The target was a DUF6314 domain-containing protein from an Alphaproteobacteria bacterium.

Target sequence: MMKEYFKVVREASDGARWEGVAELDGGRLVEKGAWVMANGTKTEGTVDMLWGTGDDDGVLKVVTAFGEHEYVLVESEDGWVGQYECGDDMYYVQTENWGGNGWTMQFEVEGPKKDGWQKVHYERQQGQ

Starting binder sequence: GELVILLVKEKVKKGEVKGFEPRPVEYSFEFNGIKYSVEMLAKYEKDPEDDDLYLVINLKIKGENITEEVIKEAKESSKFFLEKNLLFVDVN

Predicted structure:
Amino acid sequence: MMKEYFKVVREASDGARWEGVAELDGGRLVEKGAWVMANGTKTEGTVDMLWGTGDDDGVLKVVTAFGEHEYVLVESEDGWVGQYECGDDMYYVQTENWGGNGWTMQFEVEGPKKDGWQKVHYERQQGQ
Amino acid sequence: GELVILLVKEKVKKGEVKGFEPRPVEYSFEFNGIKYSVEMLAKYEKDPEDDDLYLVINLKIKGENITEEVIKEAKESSKFFLEKNLLFVDVN
């Protein structure tokens, strides 16, 4: 069984920052870490998602922890990109550097109630 | 103690993709030196009156001395996880 490990950093437009680790096993990505909010409050947690549940060439599906939200990334010249609606808001997703060192993701939300962004960096670690 | 409260009951948009098993989201926090654990429990419910499908998320809070302020903190942290880690936008 091959497991891949990553250091994960998430930065959000409101100043919150997540630091943690992730384990990828058979398309299941489990993150454990903590959010530190702009005011210094810290909340630890574990979340998971399923990566690569689609099997069309040039298409990648991601299913979030509850299985309620699925989004699709399509290969393009600027990397893997996608968009989806949630409520009345629109999310835009872009990823880069799916090579051997890890990847980054950028989420942007635009809508009547929410406007912001989040950047995520997954840095591959040596297996333990 | 242990307390279960409703966090979200939200109508599911027509055409949302499924093909999944709901999985709980778990986290913990400290409040006044006491550690609390929270499990977000999600399920889909069909409303028999209008045939709409709803996403229902309950919080299961565990810890000693669960006060109204602890409940407020659990709701706020759960909303934070929904918005940040799960990219779920609509929390009532």
């Amino acid at each position: 069984m091959m497991k891949e490990y990553f250091k994960v950093v998430r930065e959000a437009s409101d100043g919150a920052r997540w630091e943690g680790v992730a384990e990828l096993d058979g398309g299941r990505l489990v993150e454990k870490g903590a959010w530190v909010m702009a005011n210094g409050t810290k909340t630890e947690g574990t979340v998971d998602m399923l990566w690569g549940t689609g099997d069309d060439d040039g298409v990648l599906k991601v299913v979030t922890a509850f299985g309620e939200h699925e989004y699709v990334l399509v290969e393009s010249e600027d990397g893997w990109v996608g968009q989806y609606e949630c409520g009345d808001d629109m999310y835009y997703v872009q990823t880069e550097n799916w090579g051997g060192n890890g990847w980054t993701m950028q989420f942007e939300v635009e809508g009547p109630k929410k406007d912001g962004w989040q950047k995520v960096h997954y840095e591959r670690q040596q297996g333990q | 103690g242990e307390l279960v409260i409703l966090l979200v009951k939200e109508k599911v948009k027509k055409g949302e993709v499924k093909g999944f098993e709901p999985r709980p989201v778990e986290y913990s926090f400290e409040f006044n030196g006491i550690k609390y654990s929270v499990e977000m429990l999600a399920k889909y419910e069909k409303d028999p009156e209008d045939d709409d499908l709803y996403l229902v998320i309950n919080l299961k809070i565990k810890g000693e001395n669960i006060t109204e302020e602890v409940i407020k903190e659990a709701k706020e942290s759960s909303k934070f996880f929904l918005e940040k880690n799960l990219l779920f936008v609509d929390v009532n």

All structures and binding outcomes described here came from computational predictions rather than measurements.

## Candidate 1: Y44K

Y44K was predicted to be damaging relative to the starting design. Y44, on a binder strand, had rested against target E68 and hydrogen-bonded to it. With lysine, the binder could not be placed reliably on the target. A charge complementary to E68 was apparently no substitute for the aromatic ring, and the starting design remained the current lead.

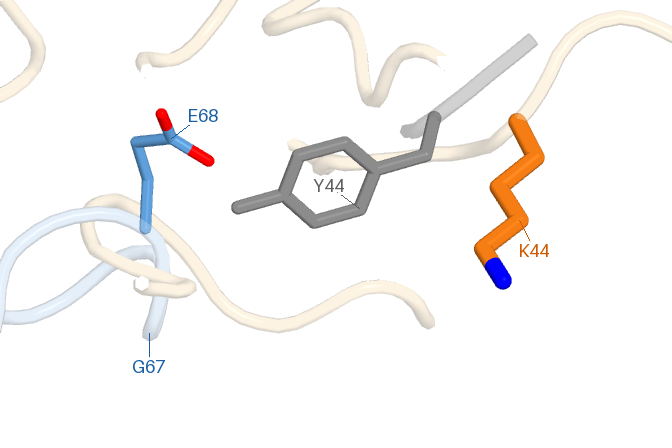
Y44K is overlaid on the earlier pose near target G67 and E68, with the old side chain gray, the new one orange and target residues blue. Throughout, dashed lines are the polar contacts of just the one model drawn; the discussion ignores those that don't recur across predictions.

## Candidate 2: K84S

Predicted affinity increased greatly with K84S. In the binder helix, K84 had contacted target A12 and W35 and formed a salt bridge with D14, whereas serine only grazed target R10, W35, V47, M49 and Q118. The neighbors rearranged: binder E83 reached target F107, and binder N85 traded its hydrogen bond to target W35 for one to the D48 backbone. Removing the long side chain may have let the helix settle more favorably. This candidate became the current lead.

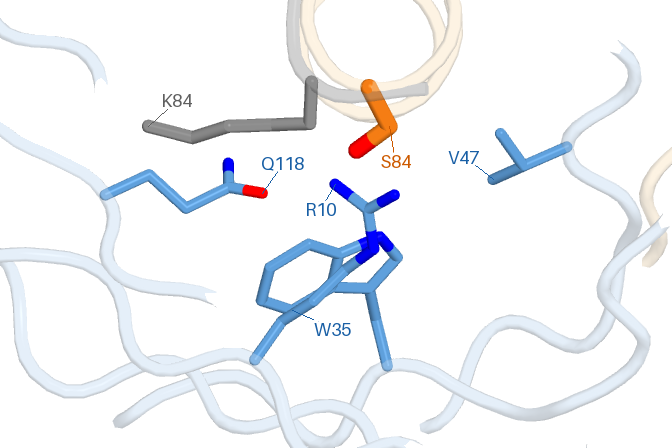
K84S is shown near target R10, W35, V47 and Q118, with the old binder overlaid on the new pose.

## Candidate 3: K46P

K46P left predicted binding unchanged. Neither residue made lasting contact with the target from this strand position, which probably explains the indifference, although proline usually suits strands poorly. The change was not kept.

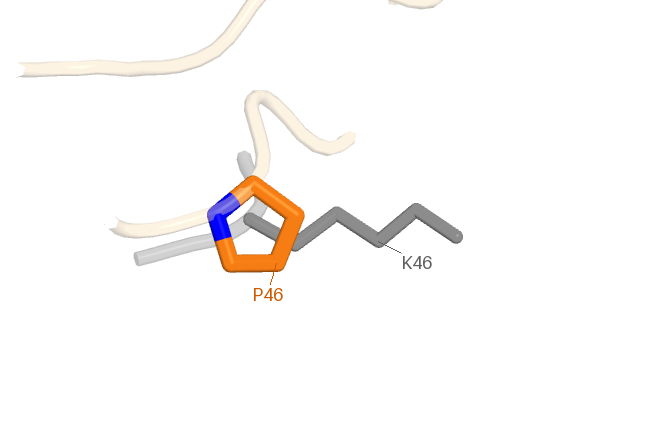
K46P is shown with no target residue close enough to be drawn.

## Candidate 4: L87M

L87M was predicted to be tolerated. Leucine in this binder loop had lain against target F66 and H69, and methionine retained only F66. A flexible hydrophobic side chain of similar size seemed sufficient but offered no gain, so the current lead stood.

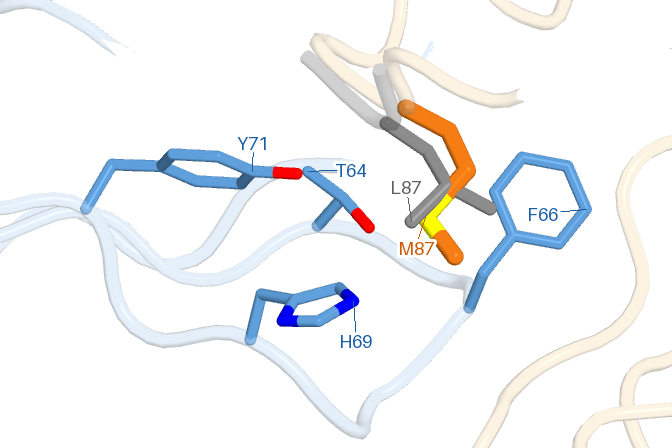
L87M is shown beside target T64, F66, H69 and Y71.

## Candidate 5: S28N, F81T and S84T

Together, S28N, F81T and S84T were predicted to destabilize the complex severely, and no dependable binding geometry emerged. Binder S28 had paired its backbone with target E44, while helix residue F81 had covered target W18, W35, T43 and G45. Two β-branched threonines may have strained the helix while giving up hydrophobic surface, but no single change could be blamed. The set was discarded.

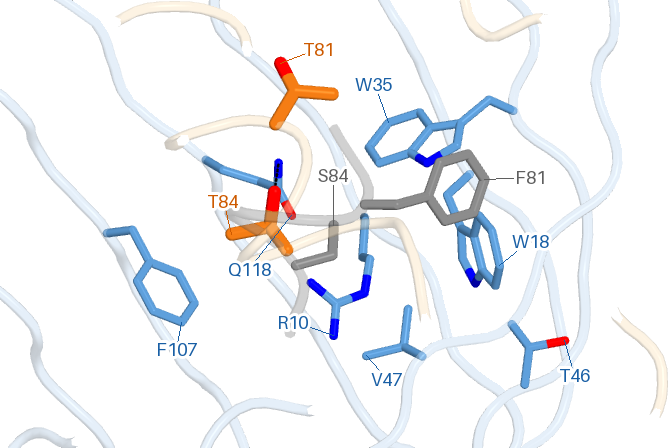
S84T and F81T are shown with target R10, W18, W35, V47 and F107.

## Candidate 6: V17Y, G19R and L86G

The loop changes V17Y, G19R and L86G ranked lower than the current lead and were dropped. Y17 touched target E68 more lightly than valine had, and R19 found no stable partner. G86 kept a backbone hydrogen bond to target Y71 but lost leucine's contacts with M49, V62 and M105. Vacating that hydrophobic patch was a plausible cause, though it was not tested alone.

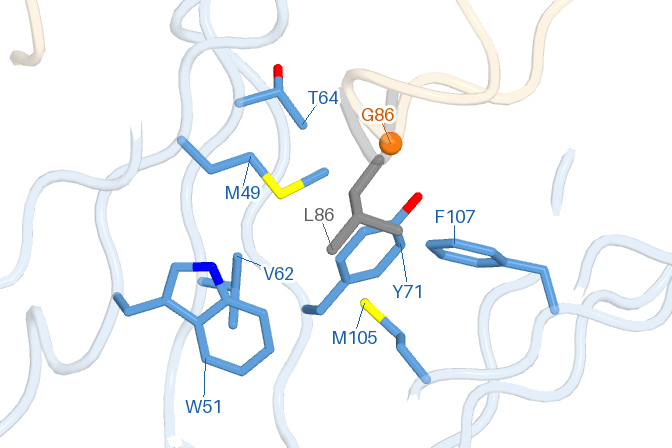
L86G is shown among target M49, V62, Y71 and M105.

## Candidate 7: F81L

Predicted affinity held steady with F81L. Of phenylalanine's target partners W18, W35, T43 and G45, leucine retained only G45. Meanwhile, binder S77 gained a hydrogen bond to target T43, and the binder S84 backbone gained one to target R10, perhaps compensating. The ring appeared dispensable when replaced by a helix-friendly hydrophobic residue, but F81 was retained.

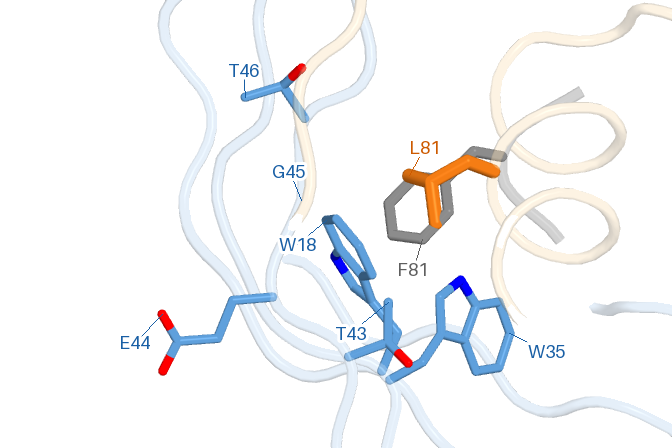
F81L is shown next to target W18, W35, T43 and G45.

## Candidate 8: V25K

V25K reduced predicted binding and was not adopted. Like valine, lysine reached target F66 from the binder strand, and it added a salt bridge to target D48. However, binder R23 lost its close contact with D48, and binder V17 and F20 left target E68 and G67. Lysine may have competed with R23 and disturbed the adjoining loop, outweighing the new ion pair.

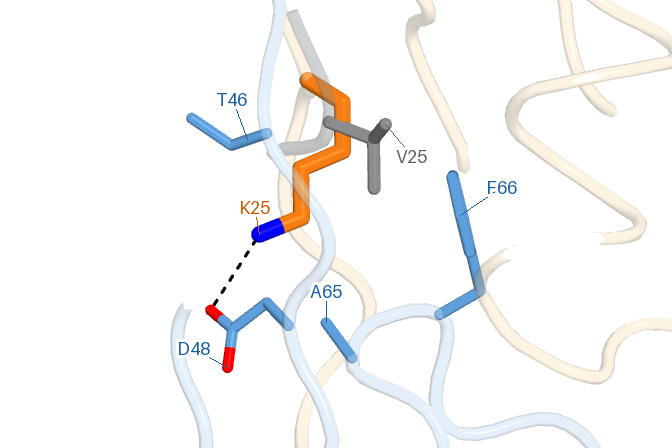
V25K is shown near target T46, D48, A65 and F66.

## Candidate 9: E16H, A42W and D90S

Combining E16H, A42W and D90S was predicted to be damaging. Loop position 16 remained marginal to the interface. On a binder strand, W42 extended alanine's contact with target F66 to A65 and hydrogen-bonded to the F66 backbone, but binder I57 lost F66, suggesting crowding. In the terminal loop, S90 removed both a possible repulsion with target D89 and a salt bridge to K113. These effects could not be separated, and the current lead was kept.

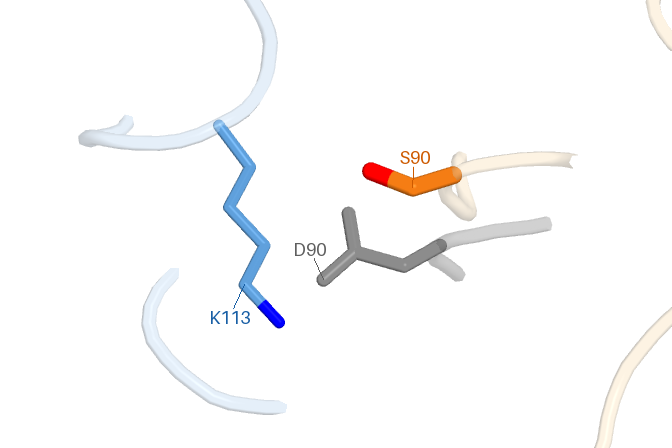
D90S is shown near target K113, with the old binder overlaid on the new pose.

## Candidate 10: Y27D, I57K and F80L

Predicted affinity fell sharply with Y27D, I57K and F80L, and the binder's position became uncertain. Strand residues Y27 and I57 had contacted target T43 and F66, respectively, and helix residue F80 had covered target A16, W35 and M37. Introducing two charges at nonpolar contacts while removing a ring probably disrupted several parts of the interface at once. None of the changes was retained.

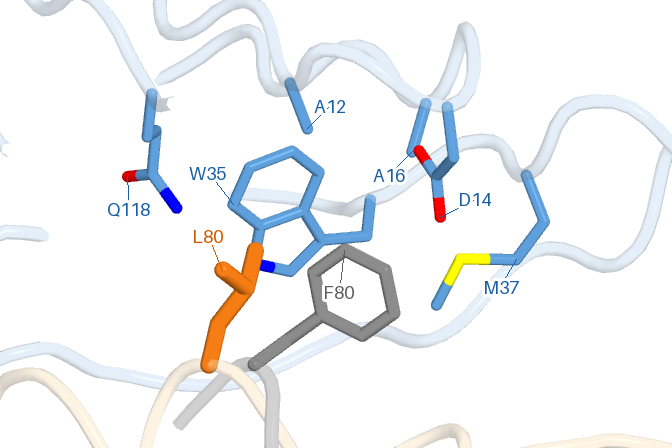
F80L is overlaid on the earlier pose near target A16, W35 and M37.

## Candidate 11: E16Q, L86G and D90E

E16Q, L86G and D90E jointly reduced predicted binding, leaving the current lead in place. Q16 remained peripheral, and E90 no longer formed a salt bridge with target K113. G86 again gave up target M49, V62 and M105. This recurrence strengthened the case for a hydrophobic side chain at binder position 86, without isolating its effect.

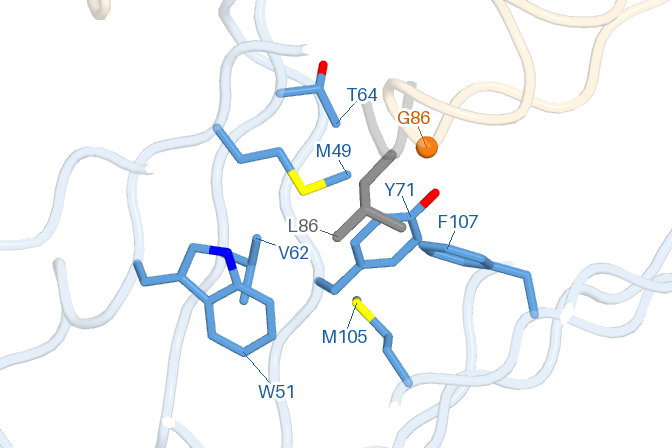
L86G is shown with target M49, V62, M105 and F107.

## Candidate 12: F80W, S84I and D90Y

The candidate carrying F80W, S84I and D90Y ranked lower and was set aside. W80 added target A12 and D14 to phenylalanine's contacts, and I84 pressed against target R10 and V47, which serine had only brushed. Y90 lost the salt bridge to target K113, and binder E83 left target F107. The added bulk may have shifted the helix, offsetting its broader contacts.

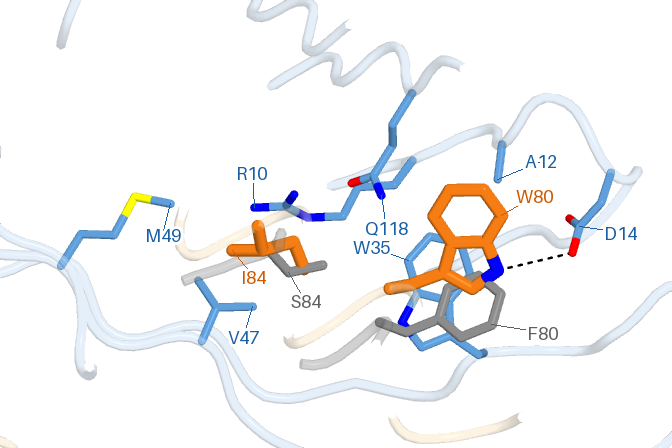
F80W and S84I are shown among target R10, A12, D14, W35 and V47.

## Candidate 13: N85V

N85V made no appreciable difference to predicted binding. In the binder helix, asparagine had contacted target V47 and F66 and hydrogen-bonded to the D48 backbone, whereas valine lay against M49, T64 and F66. Nonpolar contact seemingly balanced the lost hydrogen bond. The change was not carried forward.

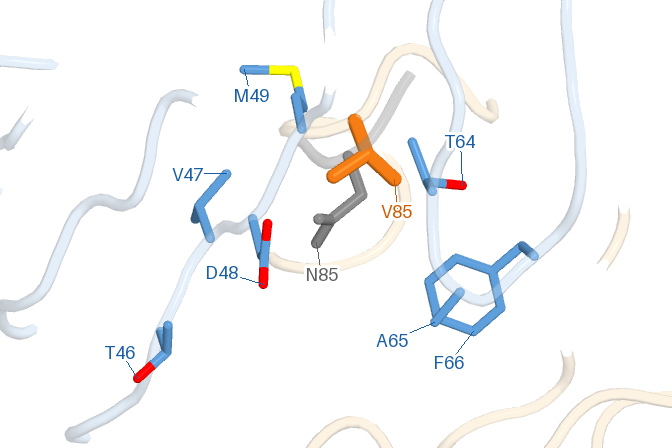
N85V is shown beside target V47, D48, M49, T64 and F66.

## Candidate 14: G19R, S84W and L87I

G19R, S84W and L87I were predicted to destabilize the complex strongly and were rejected. R19 again lacked a steady partner, and I87 preserved leucine's contacts with target F66 and H69. W84 lay against target W35 and Q118, while binder E83 and N85 lost target F107 and V47. Crowding at position 84 was a likely contributor, consistent with the earlier benefit of shortening that side chain.

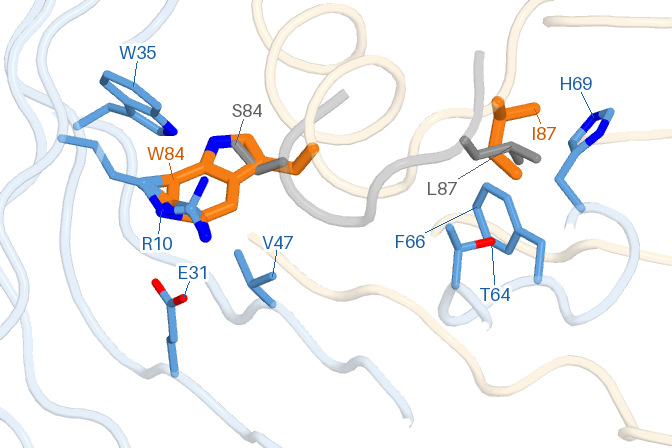
S84W and L87I are shown with target R10, W35, V47, F66 and H69.

## Candidate 15: S78A, F80Y and F88W

S78A, F80Y and F88W together improved predicted binding. Position 78 made no lasting target contact before or after, though alanine generally favors helices. Y80 kept phenylalanine's contacts, reached target A12 and hydrogen-bonded to D14 and, through its backbone, Q118. In the binder loop, F88 had contacted target Y71, Y84, Y91 and V93; W88 kept Y91 but moved onto F107, V109, G116 and W117, with a backbone hydrogen bond to K114. Either aromatic change could have driven the gain. All three were carried into the new current lead.

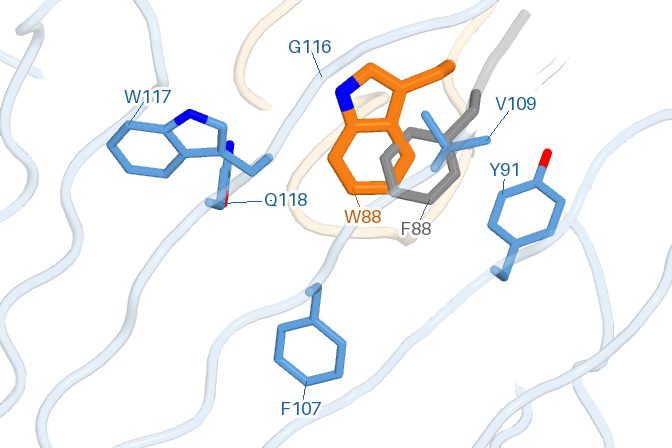
F88W is shown among target Y91, F107, V109, G116 and W117, with the old binder overlaid on the new pose.

## Candidate 16: L86A, L87E and V89T

Predicted affinity decreased with the loop changes L86A, L87E and V89T. In the current lead, L86 contacted target M49, V62, T64, H69 and F107, whereas alanine made only a backbone hydrogen bond to target Y84. E87 stayed against target F66 and added a hydrogen bond to H69, and T89, like valine, only skimmed target K114. Lost hydrophobic contact at position 86 was again a plausible explanation. The changes were not kept.

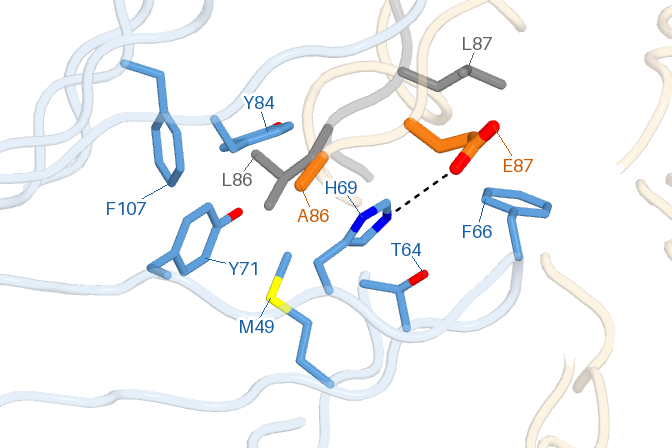
L86A and L87E are shown near target M49, T64, F66, H69 and F107.

## What the predictions favored

Candidate 15 was the best design overall. It carried S78A, F80Y, K84S and F88W, had a confidently modelled interface and ranked far higher than the starting design.

Final binder sequence: GELVILLVKEKVKKGEVKGFEPRPVEYSFEFNGIKYSVEMLAKYEKDPEDDDLYLVINLKIKGENITEEVIKEAKESAKYFLESNLLWVDVN

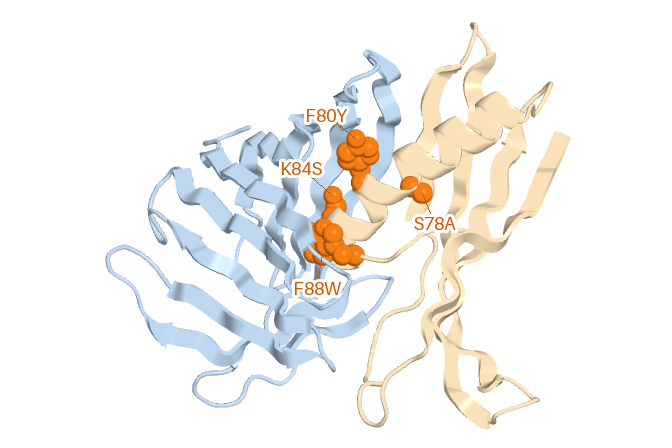
The whole final complex shows the target in pale blue, the binder in pale orange and side chains that differ from the start as orange spheres.

The predictions favored a binder that surrounded target F66 with nonpolar side chains, here F20, V25, M40, A42, I57, L82 and L87. Binder R23 supplied a salt bridge to target D48, and binder S28 paired its backbone with target E44. In the helix, the preferred arrangement was tyrosine at 80 over target W35 and M37, phenylalanine or leucine at 81, and a small serine at 84, the only change shown to help on its own. In the following loop, it was leucine at 86 against target M49 and V62, and tryptophan at 88 against target Y91, F107 and W117. Binder positions 46, 85 and 87 each tolerated a single change.

The predictions argued against lysine at binder positions 25, 44 and 84. More tentatively, because these changes came in groups, they disfavored enlarging positions 42 and 84, shortening L86 and placing charges at 27 and 57. An added salt bridge or a larger side chain did not by itself ensure better predicted binding, particularly where neighboring contacts were lost.